Shaping a minibinder against a type-4 uracil-DNA glycosylase

A tyrosine on a surface loop, with an arginine and a proline close by, was the landmark of this site on a type-4 uracil-DNA glycosylase from Planctomycetota. The starting binder was a helical protein of 94 residues. All structures and effects on binding described here came from computation, not from experiment.

Target sequence: MLGADAVPVAVGSPTAEQGGRRPSDSPADKQALLDALRRRHDSECPHCTTATGHTRTVFGEGAPDARLMFVGEAPGAEEDRTGRPFVGRAGKLLDKIIEAMGLSRDEVYIANVLKSRPPNNATPTAAEAARCGPYLLEQIRIIQPEVIVTLGKPAANLLLGTNEAMGRLRGVWRQYEGVPLMPTYHPAFLLRSYTPENRARVWSDMRQVMQRLGLPDPAADR

Starting binder sequence: DDEDDDVEYTPEEIEEIYDQMLDVMFGDAPGGKLDKYLKSPKMQKRLEELNAFYAEVPDDEELTEEQAQKEARLKVKIIRLIDELAEEDEEEEQ

Backbone model:
Amino acid sequence: MLGADAVPVAVGSPTAEQGGRRPSDSPADKQALLDALRRRHDSECPHCTTATGHTRTVFGEGAPDARLMFVGEAPGAEEDRTGRPFVGRAGKLLDKIIEAMGLSRDEVYIANVLKSRPPNNATPTAAEAARCGPYLLEQIRIIQPEVIVTLGKPAANLLLGTNEAMGRLRGVWRQYEGVPLMPTYHPAFLLRSYTPENRARVWSDMRQVMQRLGLPDPAADR
Amino acid sequence: DDEDDDVEYTPEEIEEIYDQMLDVMFGDAPGGKLDKYLKSPKMQKRLEELNAFYAEVPDDEELTEEQAQKEARLKVKIIRLIDELAEEDEEEEQ
């Protein structure tokens, strides 16, 4: 009957970890686990250690205890140059979205399914995603976010084990490993399709995320 | 409108135009005057022109200098139209 994440009855019992922050759950402990995972990924990942055409890996970044985690497809040119996720034009748009939600980039965690830039910016294959995917899964298990937002079809379908079109995926709550998951458009798609409809759809998706996180709804102040 | 097709922008101006365009399209929640302006027939035409530009350029390659200038000019037309529509609203309210 026990041993959950609630405040422990802290009387020295290992099973009394409920309701309190355990040492393994502290931000510093989670960061240490992420640092160790990054080293393992960079030395052992069956995809990223054999892939060519990239300059460096892009593991992910953000708060190790983030409540909200964004998962994209793969690094682009600026991400490859810097080693940081979502710092090119798509990343700038993602930052605007995060700010509009009342959050900062430092409060969330951002990662991709693939952790190295594919040759010619090709869409990741299912085989490539399967080789990188275990590292993404372990990031999610370490961070334990309350919500995952997938950016684009490949990230959504990998985590869900589906092959659905983005129009059927976006805006509908799913789950991954018990974590609520909201699929939405990749920012790169939005940068090439400027329509009022796409603007409204992205905001609708993010408002649902904000509601789940208990964040203030800007429209409620109107 | 067509006289803006001769304008060349510096790299710094291009980045400012990109940032302004992101603010126009994604920096605020739907439901205000911006939604009205984005749905106007003239704005729909400008958005269609911009989206047609993207349909003609590869999404896996960097834009050429000429393509980057054209992209910036299309975005400036959208940004200026927002200002024009806002000014028209102020005149109608008076």
């Amino acid at each position: 009957m026990l041993g959950a994440d609630a405040v422990p009855v802290a009387v020295g019992s290992p099973t009394a970890e409920q309701g309190g922050r355990r040492p393994s759950d502290s931000p510093a402990d989670k960061q240490a686990l992420l640092d160790a995972l990054r080293r393992r990924h960079d030395s052992e990942c069956p995809h990223c250690t054999t892939a060519t055409g990239h300059t460096r890996t892009v593991f992910g970044e953000g708060a190790p205890d983030a409540r909200l985690m964004f998962v994209g497809e793969a690094p682009g040119a600026e991400e490859d140059r810097t080693g940081r996720p979502f710092v090119g034009r798509a990343g700038k748009l993602l930052d605007k979205i995060i700010e509009a939600m009342g959050l900062s980039r430092d409060e969330v965690y951002i990662a991709n399914v693939l952790k190295s830039r594919p040759p010619n910016n090709a869409t990741p294959t299912a085989a490539e995603a399967a080789r990188c995917g275990p590292y993404l899964l372990e990031q999610i298990r370490i961070i334990q976010p309350e919500v995952i937002v997938t950016l684009g079809k490949p990230a959504a379908n990998l985590l869900l084990g589906t092959n659905e079109a983005m129009g059927r995926l976006r805006g509908v709550w799913r789950q991954y490993e018990g974590v609520p998951l909201m699929p939405t458009y990749h920012p790169a798609f939005l940068l090439r399709s400027y329509t009022p409809e796409n603007r409204a759809r992205v905001w609708s998706d993010m408002r649902q995320v904000m509601q789940r996180l208990g964040l203030p709804d800007p429209a409620a102040d109107r | 409108d067509d006289e803006d097709d001769d304008v060349e922008y510096t790299p710094e101006e291009i980045e400012e135009i990109y940032d302004q365009m992101l603010d126009v399209m994604f920096g605020d929640a739907p439901g205000g005057k911006l939604d009205k302006y984005l749905k106007s027939p003239k704005m729909q035409k400008r958005l269609e022109e911009l989206n047609a530009f993207y349909a003609e350029v590869p999404d896996d390659e960097e834009l050429t200098e000429e393509q980057a200038q054209k992209e910036a000019r299309l975005k400036v037309k959208i940004i200026r139209l927002i200002d024009e529509l806002a000014e028209e609203d102020e005149e109608e309210e008076q």

The landmark was Tyr194. Around it lay Arg192, Pro196 and Arg199, and the site extended to Trp203, a charged C-terminal tail, and a helix bearing Arg89, Lys92, Leu93 and Lys96. Throughout, residues numbered 89 or higher belong to the target, and lower ones to the binder. Each design was built from and compared with the best so far, called the reference, which at first was the starting binder.

The first change was M25E, in the binder's second helix. Met25 had rested against Tyr194, with a backbone hydrogen bond to Arg199. The variant's predicted affinity sank below that of the reference. Glutamate kept the hydrogen bond but left Tyr194 for Leu93. A charged group was probably a poor substitute for methionine among these largely nonpolar neighbors.

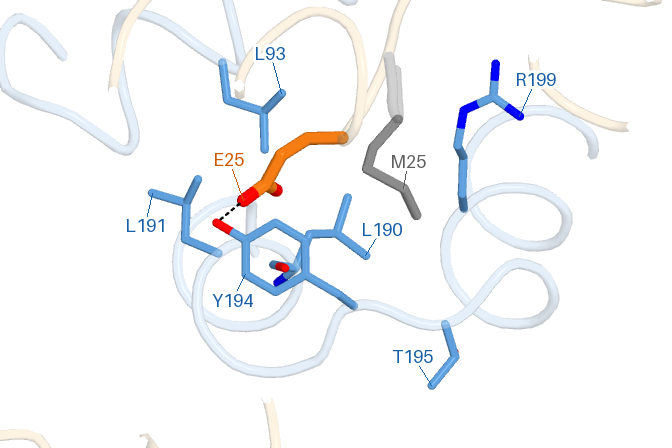
M25E near the target's Leu93, Tyr194 and Arg199, with the old side chain in gray, the new one in orange and target residues in blue. The close-ups each come from a single predicted structure, whose polar contacts are dashed; only those that persist from model to model count as bonds in the text.

Next came Y54R + P58A + E71R. Tyr54, in the fourth helix, had lain against Arg192 and Tyr194 and made a backbone hydrogen bond to Arg192. Pro58, in the following loop, had only grazed Arg192, while Glu71, in the fifth helix, had formed a salt bridge with Arg89. Were these changes adopted, the target was expected to be held far more weakly. No reliable placement of the binder emerged, so new contacts could not be read. Putting arginines opposite arginines plausibly caused repulsion, though no single change could be blamed.

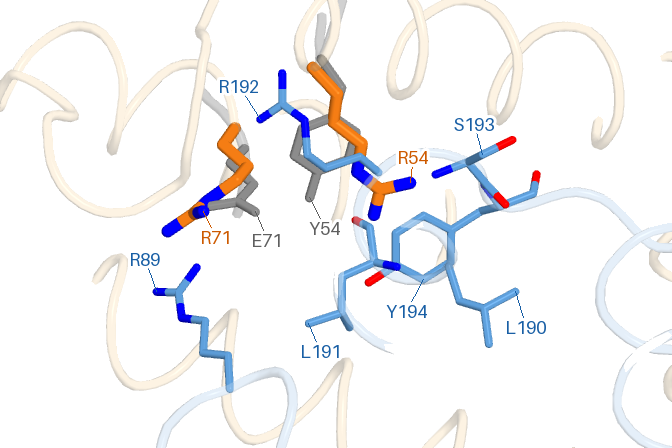
Y54R and E71R, laid onto the reference pose, near the target's Arg89, Arg192 and Tyr194.

Consider L47V, in the fourth helix, where leucine had touched both Tyr194 and Pro196. It hurt predicted binding. Valine retained Tyr194 but lost Pro196, and other contacts lapsed, including that of Ala29 with Trp203. The shorter side chain apparently could not span the two rings.

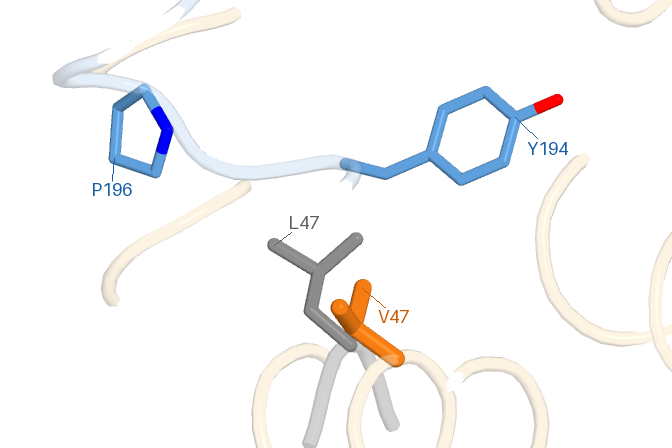
L47V beside the target's Tyr194 and Pro196.

E15D shortened a glutamate in the second helix that had just brushed Arg89 and Lys92. The change seemed to do little to predicted binding, and the reference stayed. Aspartate found no lasting partner, and the contact of Ala29 with Trp203 lapsed. A residue at the rim probably had little to lose from being shortened.

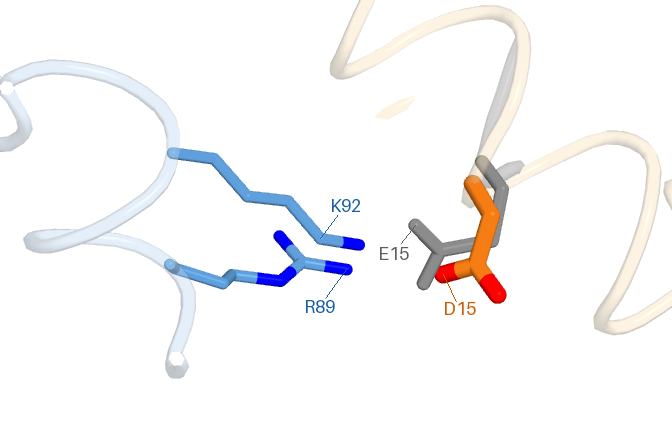
E15D near the target's Arg89 and Lys92.

L50E replaced another fourth-helix leucine that had leaned on Tyr194. Relative to the reference, it was predicted to be highly detrimental to binding. Glutamate still touched the tyrosine and even hydrogen-bonded to it, but the binder shifted. Asn51 lost its contact with Ser193 and its hydrogen bond to the Tyr194 backbone, and Leu22 left Lys96. A new hydrogen bond need not be a gain: here it probably could not repay the cost of moving a charge out of water into a nonpolar spot.

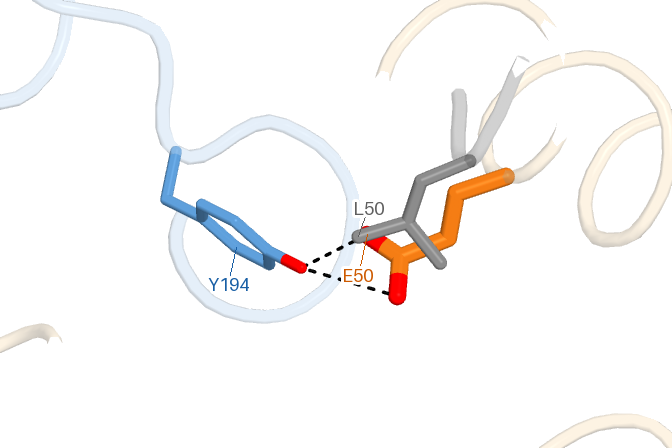
L50E beside the target's Tyr194.

The following design carried Y18A + L47F + D59E. Tyr18, in the second helix, had rested on Arg89, Leu47 on Tyr194 and Pro196, and the loop residue Asp59 on Arg192. The variant's predicted affinity rose above that of the reference, and it became the new reference. Ala18 made no persistent contact, Phe47 covered both Tyr194 and Pro196, and Glu59 stayed against Arg192. Elsewhere, Asp23 settled against Lys96, and Met25 took over from Phe26 in packing against Arg199. A broad aromatic face could suit the two rings, and a longer acid could suit the arginine, but the individual contributions were not separated.

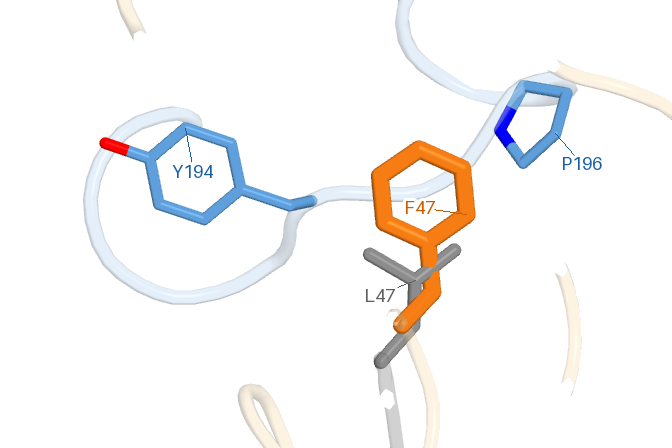
L47F beside the target's Tyr194 and Pro196.

M25L returned to the methionine, which now lay against Tyr194 and Arg199 and still made its backbone hydrogen bond. With this change, the target was expected to be held more weakly. Leucine kept Tyr194 and the hydrogen bond, but exchanged packing on Arg199 for Leu93. Met21 left Tyr194, and Asp19 moved its salt bridge from Lys96 to Lys92. Being nonpolar was evidently not enough, and methionine's long, flexible shape may have mattered too.

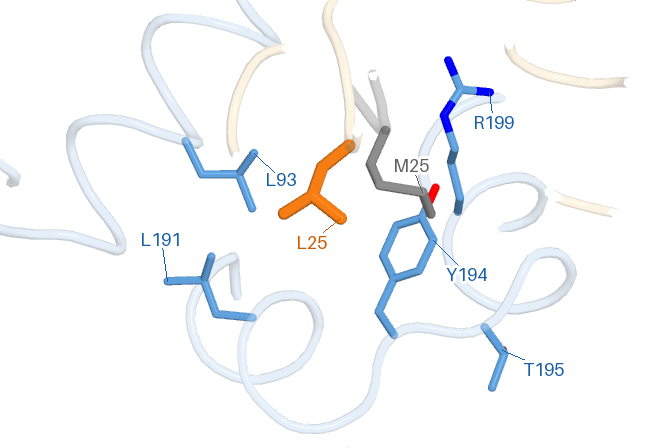
M25L among the target's Leu93, Tyr194 and Arg199.

Now take E59Q, which swapped the acid lying against Arg192 for an amide. It hurt binding in the prediction. Glutamine touched the same arginine, so the contacts alone did not explain the loss. Since the two side chains are nearly the same size, the likeliest cause was weaker electrostatic attraction, which can operate without a salt bridge.

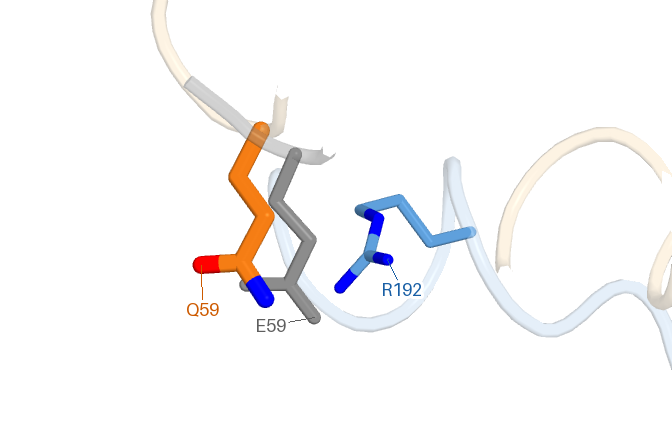
E59Q beside the target's Arg192.

P30A altered the loop after the second helix, where proline had sat against Trp203. The change seemed to hurt predicted binding severely. Alanine had no stable contact with the target. Phe26 picked up Ile97 and Arg199, but Met21 lost Tyr194 and the Asp19 bridge to Lys96 broke. Proline both packs well on aromatic rings and restricts the backbone, so removing it may have cost a contact and the loop's shape together.

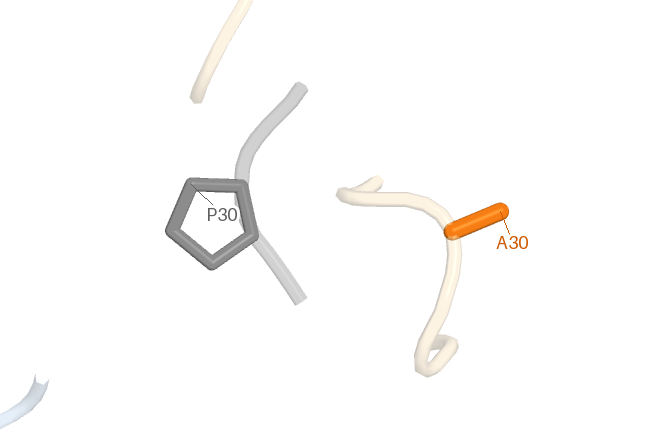
P30A, with the old binder laid onto the new pose and no target residue close enough to be drawn.

A29W enlarged the neighboring loop residue, an alanine that had also touched Trp203. It was judged likely to be detrimental to binding relative to the reference. The tryptophan reached Ile97, Ala100, Arg199, Val202 and Trp203, yet Met25 lost its packing on Arg199, and both Asp19 and Asp23 lost contacts with Lys96. The bulky ring may have won its own contacts by disturbing the second helix.

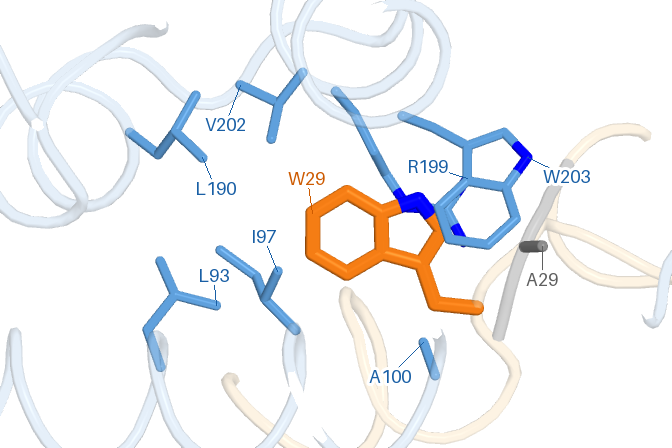
A29W among the target's Ile97, Ala100, Arg199, Val202 and Trp203.

Another design combined F26A + Y54M + E59N. Phe26, in the second helix, had nestled against Leu93 and Leu190. Tyr54 had contacted Arg192 and Tyr194, and Glu59 had contacted Arg192. The variant's computed affinity fell below that of the reference. Ala26 touched Lys96 and Ile97 instead of the leucines, Met54 preserved the tyrosine's contacts, and Asn59 added a hydrogen bond to Arg192. Met25 lost its hold on Arg199. Both the missing phenyl ring and the missing charge were plausible causes, the latter in keeping with E59Q.

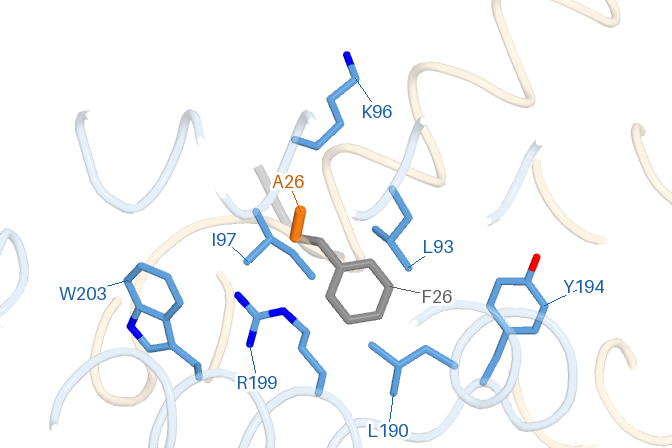
F26A near the target's Leu93, Lys96, Ile97 and Leu190.

E15G + D35N + E71A removed acids from the second, third and fifth helices. In the current reference, these had formed salt bridges with Lys92, Arg199 and Arg89, respectively. With the changes in place, the target was predicted to be held less tightly. Gly15 scarcely reached Arg89, Asn35 only skimmed Arg199, and Ala71 had no regular partner. Losing charge complementarity with this basic surface was the likely reason, although glycine may also have loosened its helix.

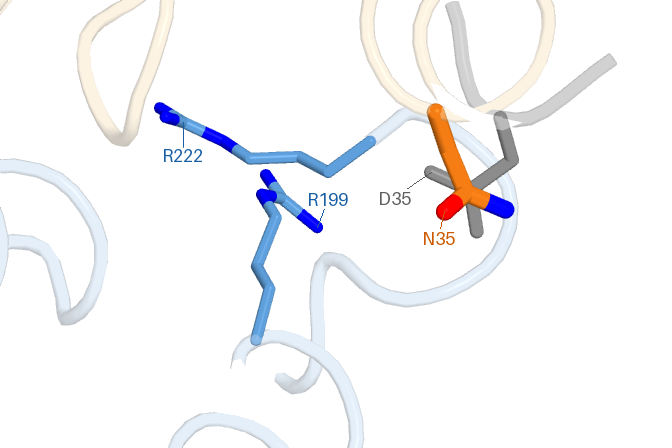
D35N near the target's Arg199 and Arg222.

Turn to D28S, in the loop after the second helix. Asp28 had made a backbone hydrogen bond to Arg199 and a salt bridge with Arg222 in the target's tail. The change helped predicted binding, and this design became the reference. Serine gave up the salt bridge but kept the backbone bond, added one to Trp203, hydrogen-bonded to Arg199 through its side chain, and touched Asp221. In this model, Asp221 also made backbone hydrogen bonds with the binder's Ala29 and residues 32 to 35. A small, neutral hydroxyl probably let the acidic Asp221 approach where a carboxylate would have repelled it, though the placement of a terminal tail deserves caution.

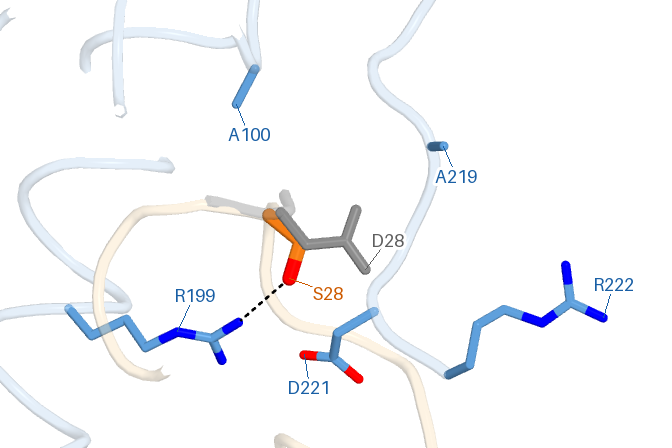
D28S near the target's Arg199, Asp221 and Arg222.

D23A + D35V + Y54F came next. Asp23 had formed a salt bridge with Lys96. Asp35 had formed one with Arg199, while lying near the like-charged Asp221 and making a backbone hydrogen bond to it. Tyr54 had touched Arg192 and Tyr194. Together the changes seemed to hurt predicted binding. Ala23 lost steady contact, Val35 merely rested on Asp221, and Phe54 kept Arg192 but not Tyr194. Any relief of repulsion at position 35 was apparently outweighed, perhaps by the lost salt bridges and the reduced cover on Tyr194.

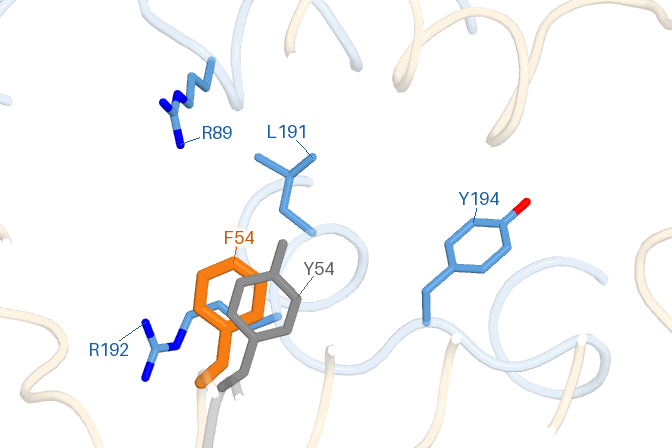
Y54F near the target's Arg192 and Tyr194.

In K39R + F47V + P58I, the original residues were a third-helix lysine against Pro196, the phenylalanine across Tyr194 and Pro196, and the loop proline at the edge of Arg192. The combination was predicted to be strongly detrimental to binding. Arg39 kept Pro196 and gained a salt bridge with Glu197, but Val47 touched only Tyr194, and Ile58 had no consistent contact. Valine's failure to reach Pro196 echoed L47V, making it a reasonable suspect, although the loop may also have suffered from losing its proline.

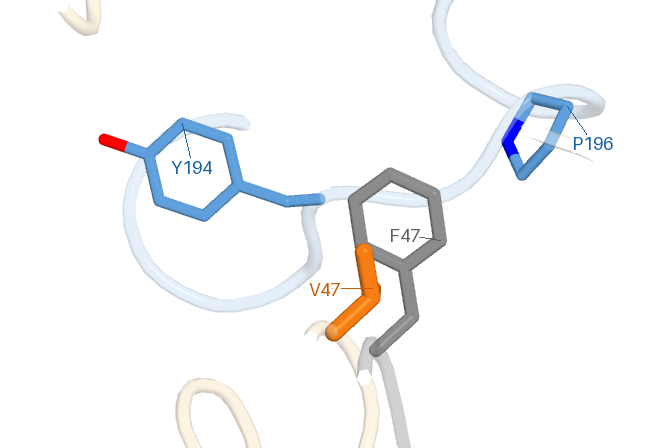
F47V beside the target's Tyr194 and Pro196.

M25I put a branched side chain in place of the methionine lying against Tyr194 and Arg199. The variant's expected affinity dropped below that of the reference. Isoleucine touched Leu93, Leu191 and Tyr194 and kept the backbone hydrogen bond, but no longer packed on Arg199. Phe26 moved from Leu93 toward Ala100, Arg199 and Trp203, and Met21 left Tyr194. Glutamate, leucine and isoleucine had all drifted toward Leu93, which suggested that methionine's unbranched, nonpolar chain best fitted this space.

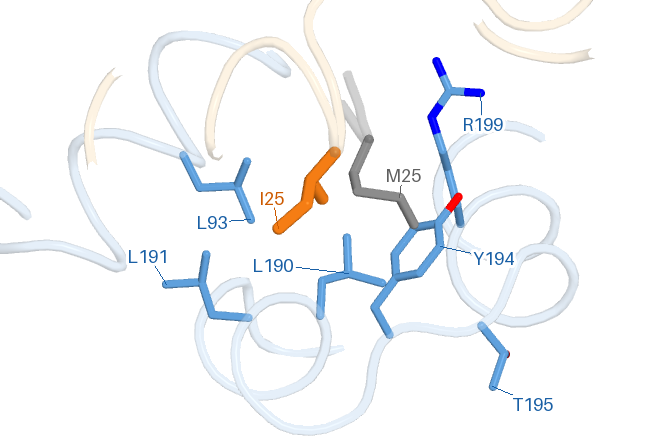
M25I among the target's Leu93, Leu191, Tyr194 and Arg199.

The best design overall therefore carried Y18A + D28S + L47F + D59E. It was predicted to bind far better than the starting binder, and its interface was modelled with confidence.

Final binder sequence: DDEDDDVEYTPEEIEEIADQMLDVMFGSAPGGKLDKYLKSPKMQKRFEELNAFYAEVPEDEELTEEQAQKEARLKVKIIRLIDELAEEDEEEEQ

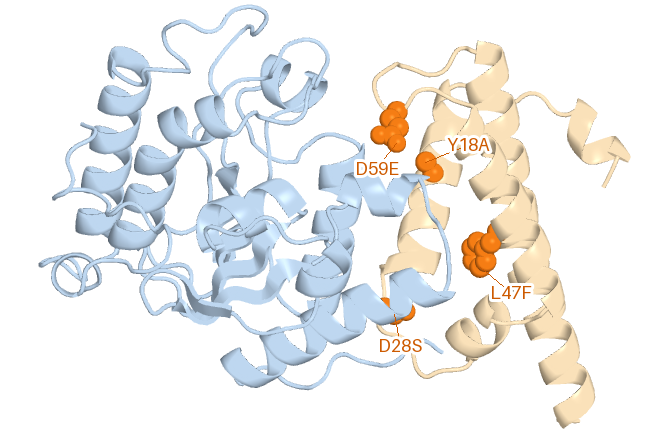
The final complex, with the target in pale blue, the binder in pale orange and the side chains that differ from the start as orange spheres.

The predictions favored a largely nonpolar surround for the target's Tyr194, supplied by the binder's Met21, Met25, Phe47, Leu50 and Tyr54, with Asn51 hydrogen-bonding to its backbone. Position 25 did best with methionine, and position 47 with a side chain large enough to reach Pro196 as well. Phe26 covered Leu93 and Leu190, although it was never changed alone. Near Trp203, the models preferred a compact loop, with a small hydroxyl at 28, alanine at 29 and proline at 30.

Around this core, the predictions favored acids facing the target's basic residues: Glu59 by Arg192 and, on less direct evidence, Asp19 and Asp23 by Lys96, Asp35 by Arg199 and Glu71 by Arg89. Position 28 was the exception, where serine did better than a salt-bridging aspartate. They argued against acids at 25 or 50, valine at 47, tryptophan at 29, the loss of Pro30 and, more tentatively, positive charges opposite the target's arginines.